# Editing a nanobody against a deaminase domain

The surface this nanobody covers is mostly loops, with a little helix, on a eukaryotic CMP/dCMP-type deaminase domain-containing protein. It mixes exposed hydrophobic side chains with charged and polar ones.

Target sequence: MADNGLDKHYMNLAIIQAHKCIPSVGAFNVGAILVSDDNTTIIHAHSRELPGNTHAEECCFLKLLANTTSDTLAAESLPSPSTTGATIYSTMEPCGERLSGKMPCADLIIKARIRRVVIGASEPPNFISQTVGEAKLKEAGIVYDVMPEFREACLAPNKHLTTQ

Starting nanobody, 124 residues: QVKLEESGGGLVQAGGSLRLSCAASERVFNFHNAAWFRQAPGAEREFVAVISGSDGETYYADSVKGRFTISRDNAKVTVYLQMNNLKREDTAVYFCAVRRRGGSFQPPSSYVYWGQGTQVTVSS

Folding the sequences together gives this model.
């Protein structure tokens, strides 16, 4: 894992974003931070921040492309100079499938030419060792780093799904 | 190990409605894709509907789309199937299942834990 002070800083910002989510039945609260390759553009986003059952990573792209009203998915505008080579921090793994037929976040990240994805928590461990999203990102040559020291903090905004 | 228990099945007239419930023994269920399958006598298990544990999205088999609604209540650790405008073709044993990651959501082989099933019979 590349160090460390900046990675920790951005993961903490992603966790703050996850706590901002308006809860929805059956949905994770996820926060994400996009940092451009030259570190001059930093986008903060969280699940359902924009209309259309949006995921945090998706919202990063929509906001970066100056589209703060989510009338259309901005995926057609990817890659952009600001996304190419960027790093995304996310409290949870990017999804590899979407039941709606919308482009999964892993595919958006690939299309955006993101260089590196940094994850705080994977799905709970009792099923398999690798998710569809993780597999897609690694196959595309994207650096996939996990910060296990943040797992509990990244899961905390989702206790409403397990306790009440 | 997650135990799944279906309920709510029964006999109903064509055109009627029924709501199935699938209660799970473990709260970890709330994080996973849950599905309904059905099996008519002499047939293979057939996918009906699935709901995502991560974002609440749903997907339906063409034969039930517009008539059936899958939903979940995480506080009760339960997934529901609301079945409206029932047809004789809907007669089957209905099974609740929890999905194994890394596979397609439609084949039964993508699912790890299964309930015992509940009978739905639609009379003319």
């Amino acid at each position: 894992m590349a160090d460390n002070g900046l990675d920790k800083h951005y993961m903490n910002l992603a966790i703050i974003q996850a706590h901002k989510c308006i809860p929805s039945v059956g949905a994770f609260n996820v926060g994400a931070i996009l940092v451009s390759d030259d570190n001059t553009t930093i986008i903060h986003a969280h699940s359902r921040e924009l209309p259309g059952n949006t995921h945090a990573e998706e919202c990063c792209f929509l906001k970066l492309l100056a589209n703060t009203t989510s009338d259309t998915l901005a995926a057609e505008s990817l890659p952009s100079p600001s996304t190419t080579g960027a790093t995304i921090y996310s409290t949870m793994e990017p999804c590899g499938e979407r039941l709606s037929g919308k482009m999964p976040c892993a595919d958006l990240i690939i299309k955006a030419r993101i260089r590196r994805v940094v994850i705080g928590a994977s799905e709970p461990p009792n099923f398999i060792s690798q998710t569809v999203g993780e597999a897609k990102l690694k196959e595309a040559g994207i650096v996939y780093d996990v910060m296990p020291e943040f797992r509990e903090a990244c899961l905390a905004p989702n206790k409403h799904l397990t306790t009440q | 190990q997650v135990k799944l228990e279906e309920s709510g099945g029964g006999l109903v007239q064509a055109g009627g409605s029924l709501r199935l419930s699938c209660a799970a023994s473990e709260r970890v269920f709330n994080f996973h894709n849950a599905a309904w399958f059905r099996q008519a006598p002499g047939a293979e298990r057939e996918f009906v509907a699935v709901i995502s544990g991560s974002d609440g999205e749903t997907y339906y088999a063409d034969s039930v789309k517009g008539r059936f609604t899958i939903s979940r209540d995480n506080a009760k650790v339960t997934v529901y199937l609301q079945m409206n405008n029932l047809k004789r073709e809907d007669t089957a044993v209905y099974f609740c299942a929890v999905r194994r990651r890394g596979g397609s959501f439609q084949p039964p082989s993508s699912y790890v834990y299964w309930g015992q099933g509940t009978q739905v019979t639609v009379s003319s």

Numbering is sequential along each chain and follows no antibody scheme. All structures and binding effects here are computed, not measured. Each round edits the parent, the best design so far, and is compared with it.

## Round 1: F31Y

The binder's Phe31, in CDR1, rests against the target's Phe28 and Thr162. Would F31Y make predicted binding worse or better?

Neither, to speak of, so the parent stays. Tyrosine touches the same residues, suggesting that the ring does the work and the hydroxyl adds little.

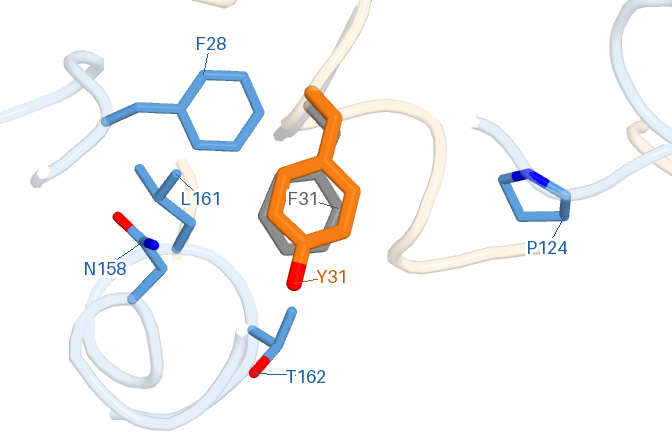
F31Y near the target's Phe28 and Thr162, with the old side chain gray, the new one orange and target residues blue. Only one of the repeated predictions is pictured each time, with dashes for its possible hydrogen bonds; the text goes by what most predictions agree on, which may be fewer bonds.

## Round 2: N30G and E57L

The binder's Asn30 (CDR1) grazes the target's Leu161 and Thr162. Its Glu57 (CDR2) forms a salt bridge with the target's Arg98, packs against Leu99, and hydrogen-bonds to the Leu99 and Ser100 backbone and to Ser100's side chain. Is predicted binding diminished with N30G and E57L?

Yes, and the parent stays. The variant has no reliable pose. Leucine cannot make glutamate's polar bonds, a plausible cause, though the added glycine may also matter.

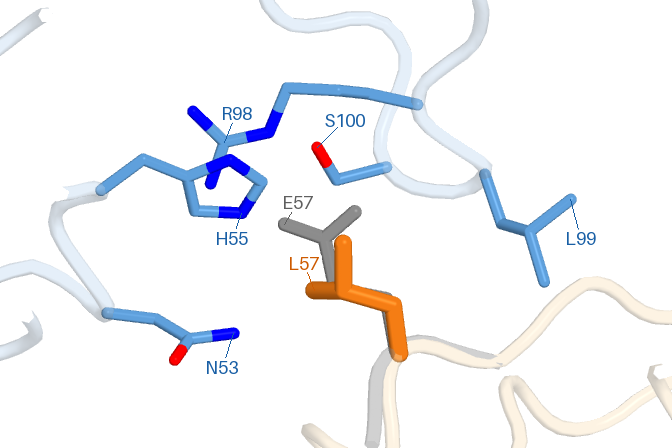
E57L, laid onto the parent's pose, near the target's Arg98, Leu99 and Ser100.

## Round 3: G56A and Y113N

The binder's Gly56 (CDR2) shares a backbone hydrogen bond with the target's Gly26, while its Tyr113 (CDR3) lies against the target's Phe127. Would dropping G56A and Y113N mean missing a better predicted binder?

Yes, modelled binding improves, and both edits enter the parent. Ala56 packs against the target's Gly26 in place of the hydrogen bond, and Asn113 only brushes the target's Phe127. The new methyl group may fit snugly, but neither edit can be credited alone.

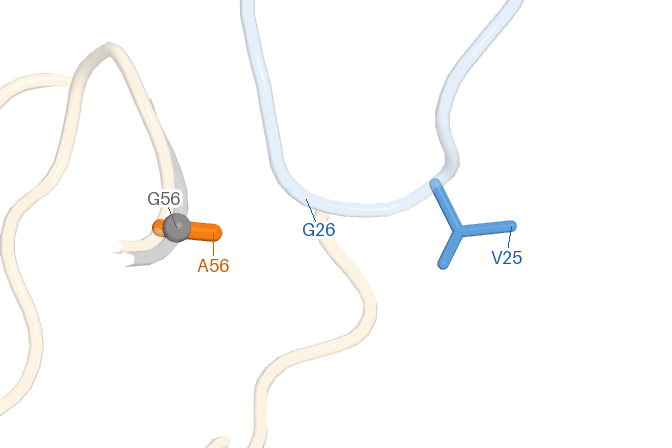
G56A beside the target's Val25 and Gly26.

## Round 4: F31L and S52G

The binder's Phe31 now nestles among the target's Phe28, Met92, Glu123 and Pro124. Its Ser52 (CDR2) touches the target's Leu99. True or false: F31L with S52G weakens predicted binding?

True, so neither is kept. The model cannot place this variant with confidence. Leucine may fill the ring's space poorly, glycine may loosen CDR2, or both.

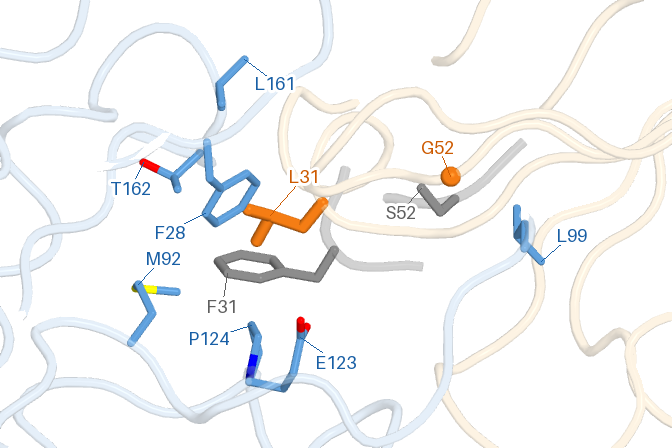
F31L and S52G with the target's Phe28, Met92, Leu99 and Pro124.

## Round 5: R101L

The binder's Arg101 (CDR3) lies along the target's Ile128, Thr131 and Val132 and hydrogen-bonds to the Gln130 backbone. R101L: keep or toss, for predicted binding?

Toss; computed binding worsens, and no dependable pose emerges. Leucine might seem suited to these largely nonpolar neighbors, but it probably misses arginine's reach and hydrogen-bonding tip.

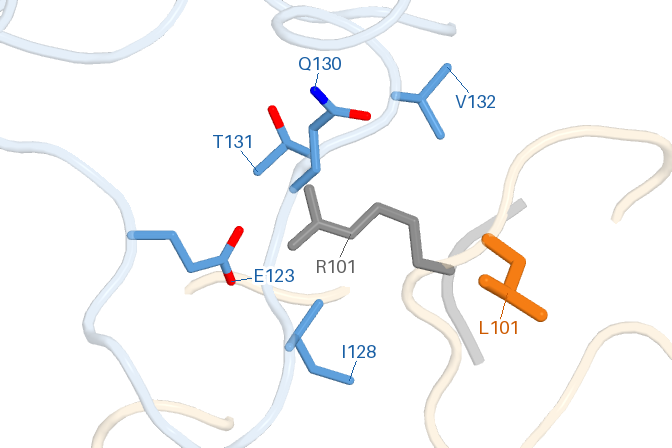
R101L near the target's Ile128, Gln130, Thr131 and Val132.

## Round 6: N33P

The binder's Asn33 (CDR1) makes only glancing contact with the target's Glu97 and Leu99. Would N33P leave modelled binding worse or better?

Worse, so asparagine stays. The pose becomes uncertain, which such faint contacts do not explain. Proline restricts the backbone and may distort the loop.

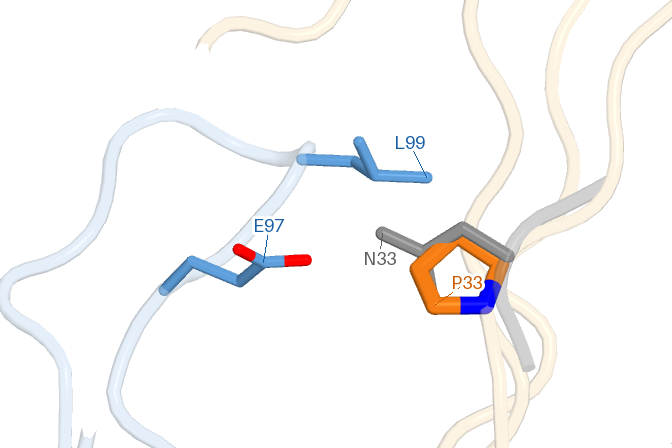
N33P near the target's Glu97 and Leu99.

## Round 7: D55N

The binder's Asp55 (CDR2) hydrogen-bonds through its backbone to the target's Asn53, packs against and hydrogen-bonds to the target's His55, and forms a salt bridge with Arg98. Does D55N diminish predicted binding?

Yes, greatly, and the edit is discarded. No convincing pose is found. Asparagine keeps nearly the same shape, so the negative charge probably matters.

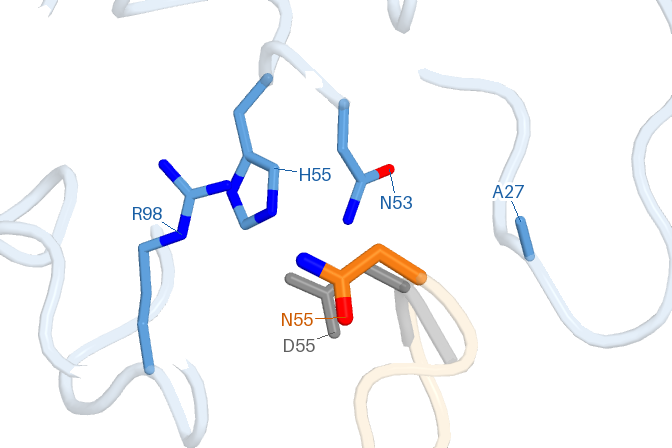
D55N among the target's Asn53, His55 and Arg98.

## Round 8: R27H and F31V

In CDR1, the binder's Arg27 touches the target's Thr163 and hydrogen-bonds to its backbone. The binder's Phe31 sits against the target's Phe28, Met92, Glu123 and Pro124. Would skipping R27H and F31V forfeit a better predicted binder?

No; modelled binding declines, and the parent stands. The pose is unresolved. This fits a preference for a ring at binder position 31, although histidine's shorter reach could also be responsible.

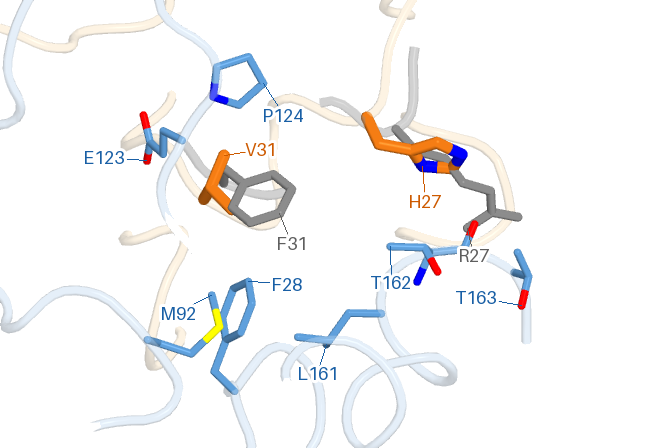
R27H and F31V near the target's Phe28, Met92, Pro124 and Thr163.

## Round 9: D55E

D55E lengthens the binder's Asp55, which engages the target's Asn53, His55 and Arg98. True or false: the variant is predicted to bind more weakly?

True, by a wide margin, so aspartate stays. The variant has no trustworthy placement. Charge alone appears insufficient: the extra methylene probably pushes the carboxylate out of position.

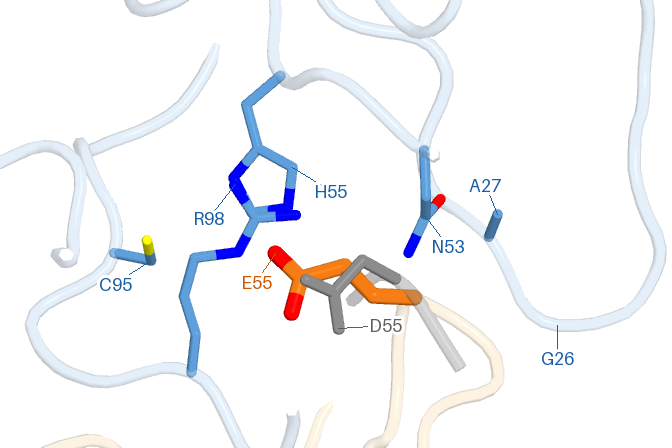
D55E beside the target's Asn53, His55 and Arg98.

## Round 10: V28S and R101Y

The binder's Val28 (CDR1) leans on the target's Pro124. Its Arg101 contacts the target's Ile128, Gln130, Thr131 and Val132. V28S with R101Y: keep or toss, on computed binding?

Toss; predicted binding falls, and the pose is unclear. Serine offers less hydrophobic surface, and tyrosine, like leucine, lacks arginine's flexible, charged reach. Either could contribute.

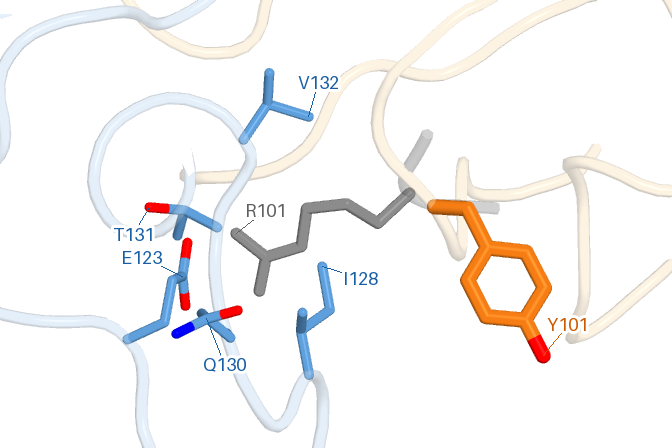
R101Y near the target's Ile128, Gln130, Thr131 and Val132.

## Round 11: I51V

The binder's Ile51 (CDR2) scarcely reaches the target's Leu99. Would I51V make predicted binding worse or better?

Better, and Val51 joins the parent. Its own contact is just as faint, but the backbone of the binder's Gly102 gains a hydrogen bond to the target's Glu97. The benefit seems indirect, perhaps from the loops settling differently.

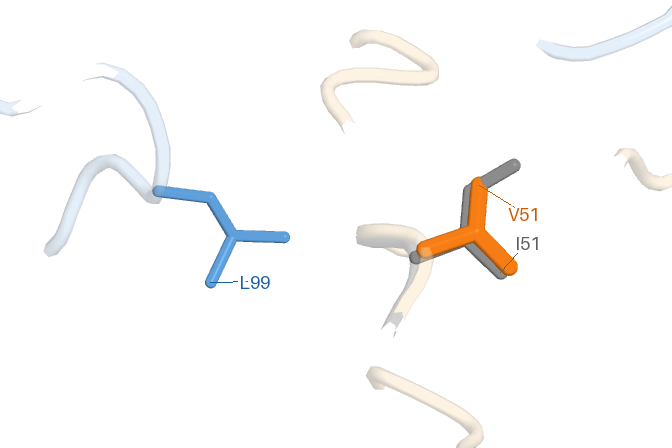
I51V near the target's Leu99.

## Round 12: P107S

The binder's Pro107 (CDR3) has no consistent contact with the target. Is modelled binding diminished by P107S?

No, it is about the same, and the parent is retained. Serine also stays clear of the target. Elsewhere, the binder's Arg27 and His32 gain packing against the target's Thr162 and Glu123, respectively, while its Phe31, Ser52 and Glu57 lose some. These shifts may cancel out.

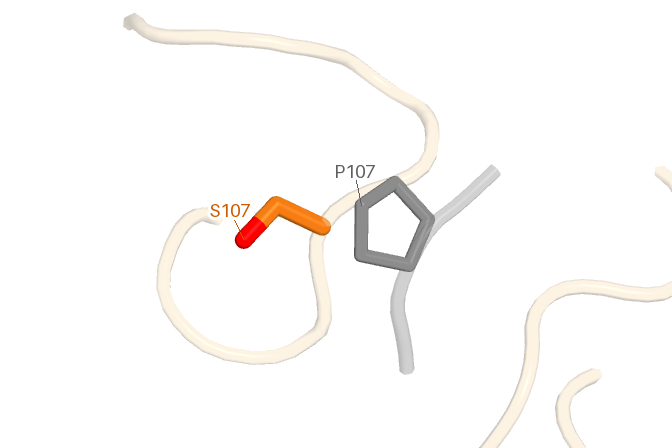
P107S, with no target residue close enough to draw.

## Round 13: R27K and G53P

The binder's Arg27 now hydrogen-bonds to the backbone of the target's His160 and Thr163. Its Gly53 (CDR2) skims the target's Gly26 and Phe28. Would leaving out R27K and G53P mean missing a better predicted binder?

No; computed binding drops steeply, and neither is kept. The pose is left in doubt. Lysine may bridge the backbone groups less well, or proline may bend CDR2; this pair cannot tell us which.

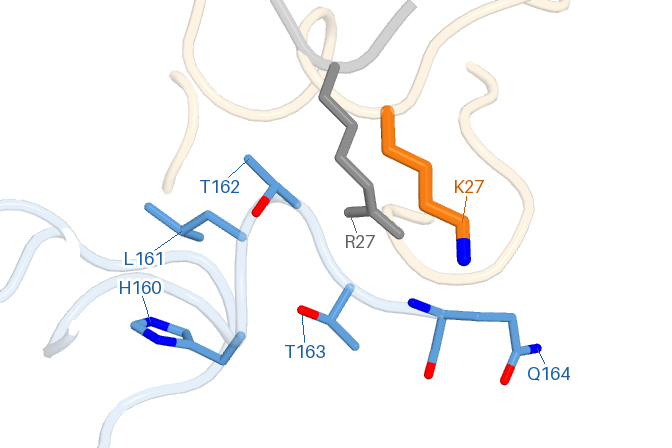
R27K near the target's His160 and Thr163.

## Round 14: G53P

Here G53P comes alone, replacing the binder glycine that lightly touches the target's Gly26 and Phe28. True or false: it weakens predicted binding?

True, severely, so glycine stays. Again there is no credible pose. Proline alone is enough for a large loss, probably because this loop needs a backbone shape that glycine allows. The effect of R27K remains unknown.

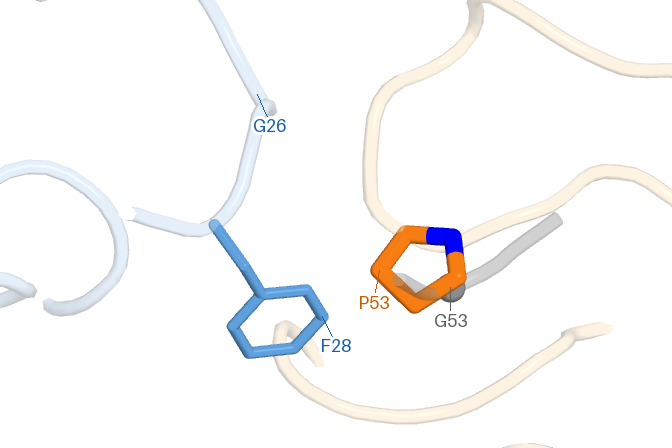
G53P beside the target's Gly26 and Phe28.

## Round 15: D55S

D55S puts a small hydroxyl side chain where the binder's Asp55 meets the target's Asn53, His55 and Arg98. Keep or toss, for modelled binding?

Toss; predicted binding is far worse, with no settled pose. Taken with asparagine and glutamate, serine suggests that this site needs both aspartate's charge and its length.

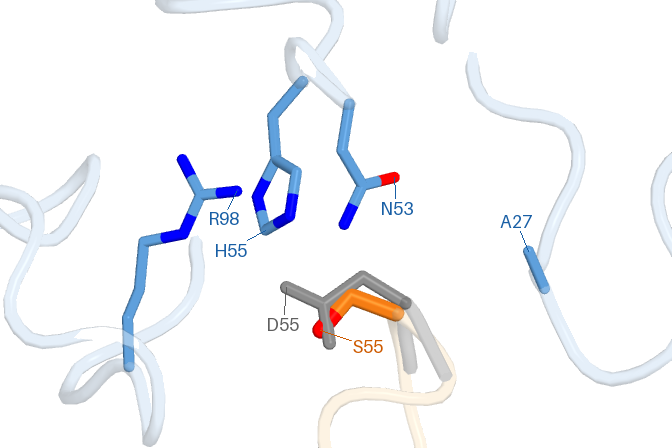
D55S among the target's Asn53, His55 and Arg98.

## Round 16: S54M

The binder's Ser54 (CDR2) packs against the target's Phe28 and shares a backbone hydrogen bond with it. Would S54M make computed binding worse or better?

Far better, and this variant becomes the parent. Met54 keeps both contacts and also reaches the target's Met92, probably covering hydrophobic surface that serine leaves open. The binder's Asn30 moves from the target's Leu161 to its Phe28 and His160, and the binder's Asn74 gains a hydrogen bond to the target's Gly26 backbone. Salt bridges from the binder's Asp55 and Arg101, to the target's Arg98 and Glu123 respectively, are lost.

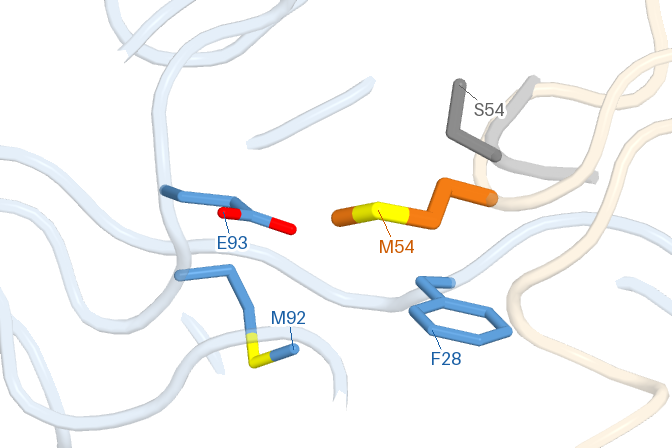
S54M with the target's Phe28, Met92 and Glu93.

## What this target wants

The best design carries I51V, S54M, G56A and Y113N. It is predicted to bind far better than the start, and its modelled interface is moderately confident.

Final sequence: QVKLEESGGGLVQAGGSLRLSCAASERVFNFHNAAWFRQAPGAEREFVAVVSGMDAETYYADSVKGRFTISRDNAKVTVYLQMNNLKREDTAVYFCAVRRRGGSFQPPSSYVNWGQGTQVTVSS

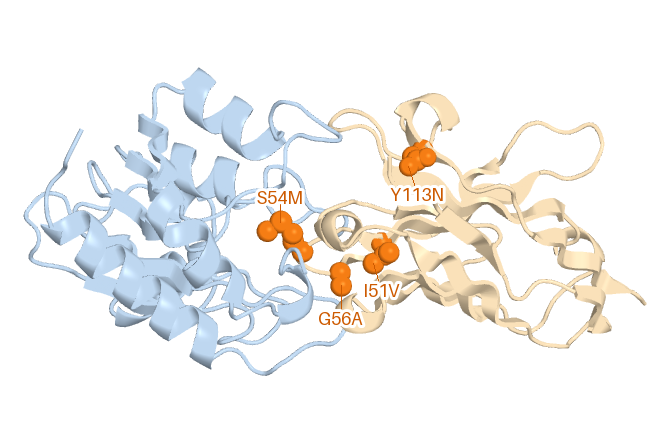
The final complex, with the target pale blue, the binder pale orange and side chains changed from the start as orange spheres.

The predictions favor hydrophobic cover for the target's Phe28 and Met92: methionine at binder position 54 and an aromatic ring at 31, though smaller residues at 31 appear only in paired edits.

In CDR2 they favor aspartate at 55, against the target's Asn53 and His55, along with glycine at 53 and valine at 51. Glutamate at 57 suits the target's Arg98-to-Ser100 loop and alanine at 56 sits against its Gly26, though neither choice is tested alone. In the model, the binder's Val50, Ser52 and Phe105 surround the target's Leu99, its Arg99 pairs with the target's Glu97, and framework residues 72 to 74 meet the target's Val25 and Gly26.

The predictions argue against proline at binder positions 33 and 53, against leucine for Arg101, and against even close substitutes for Asp55.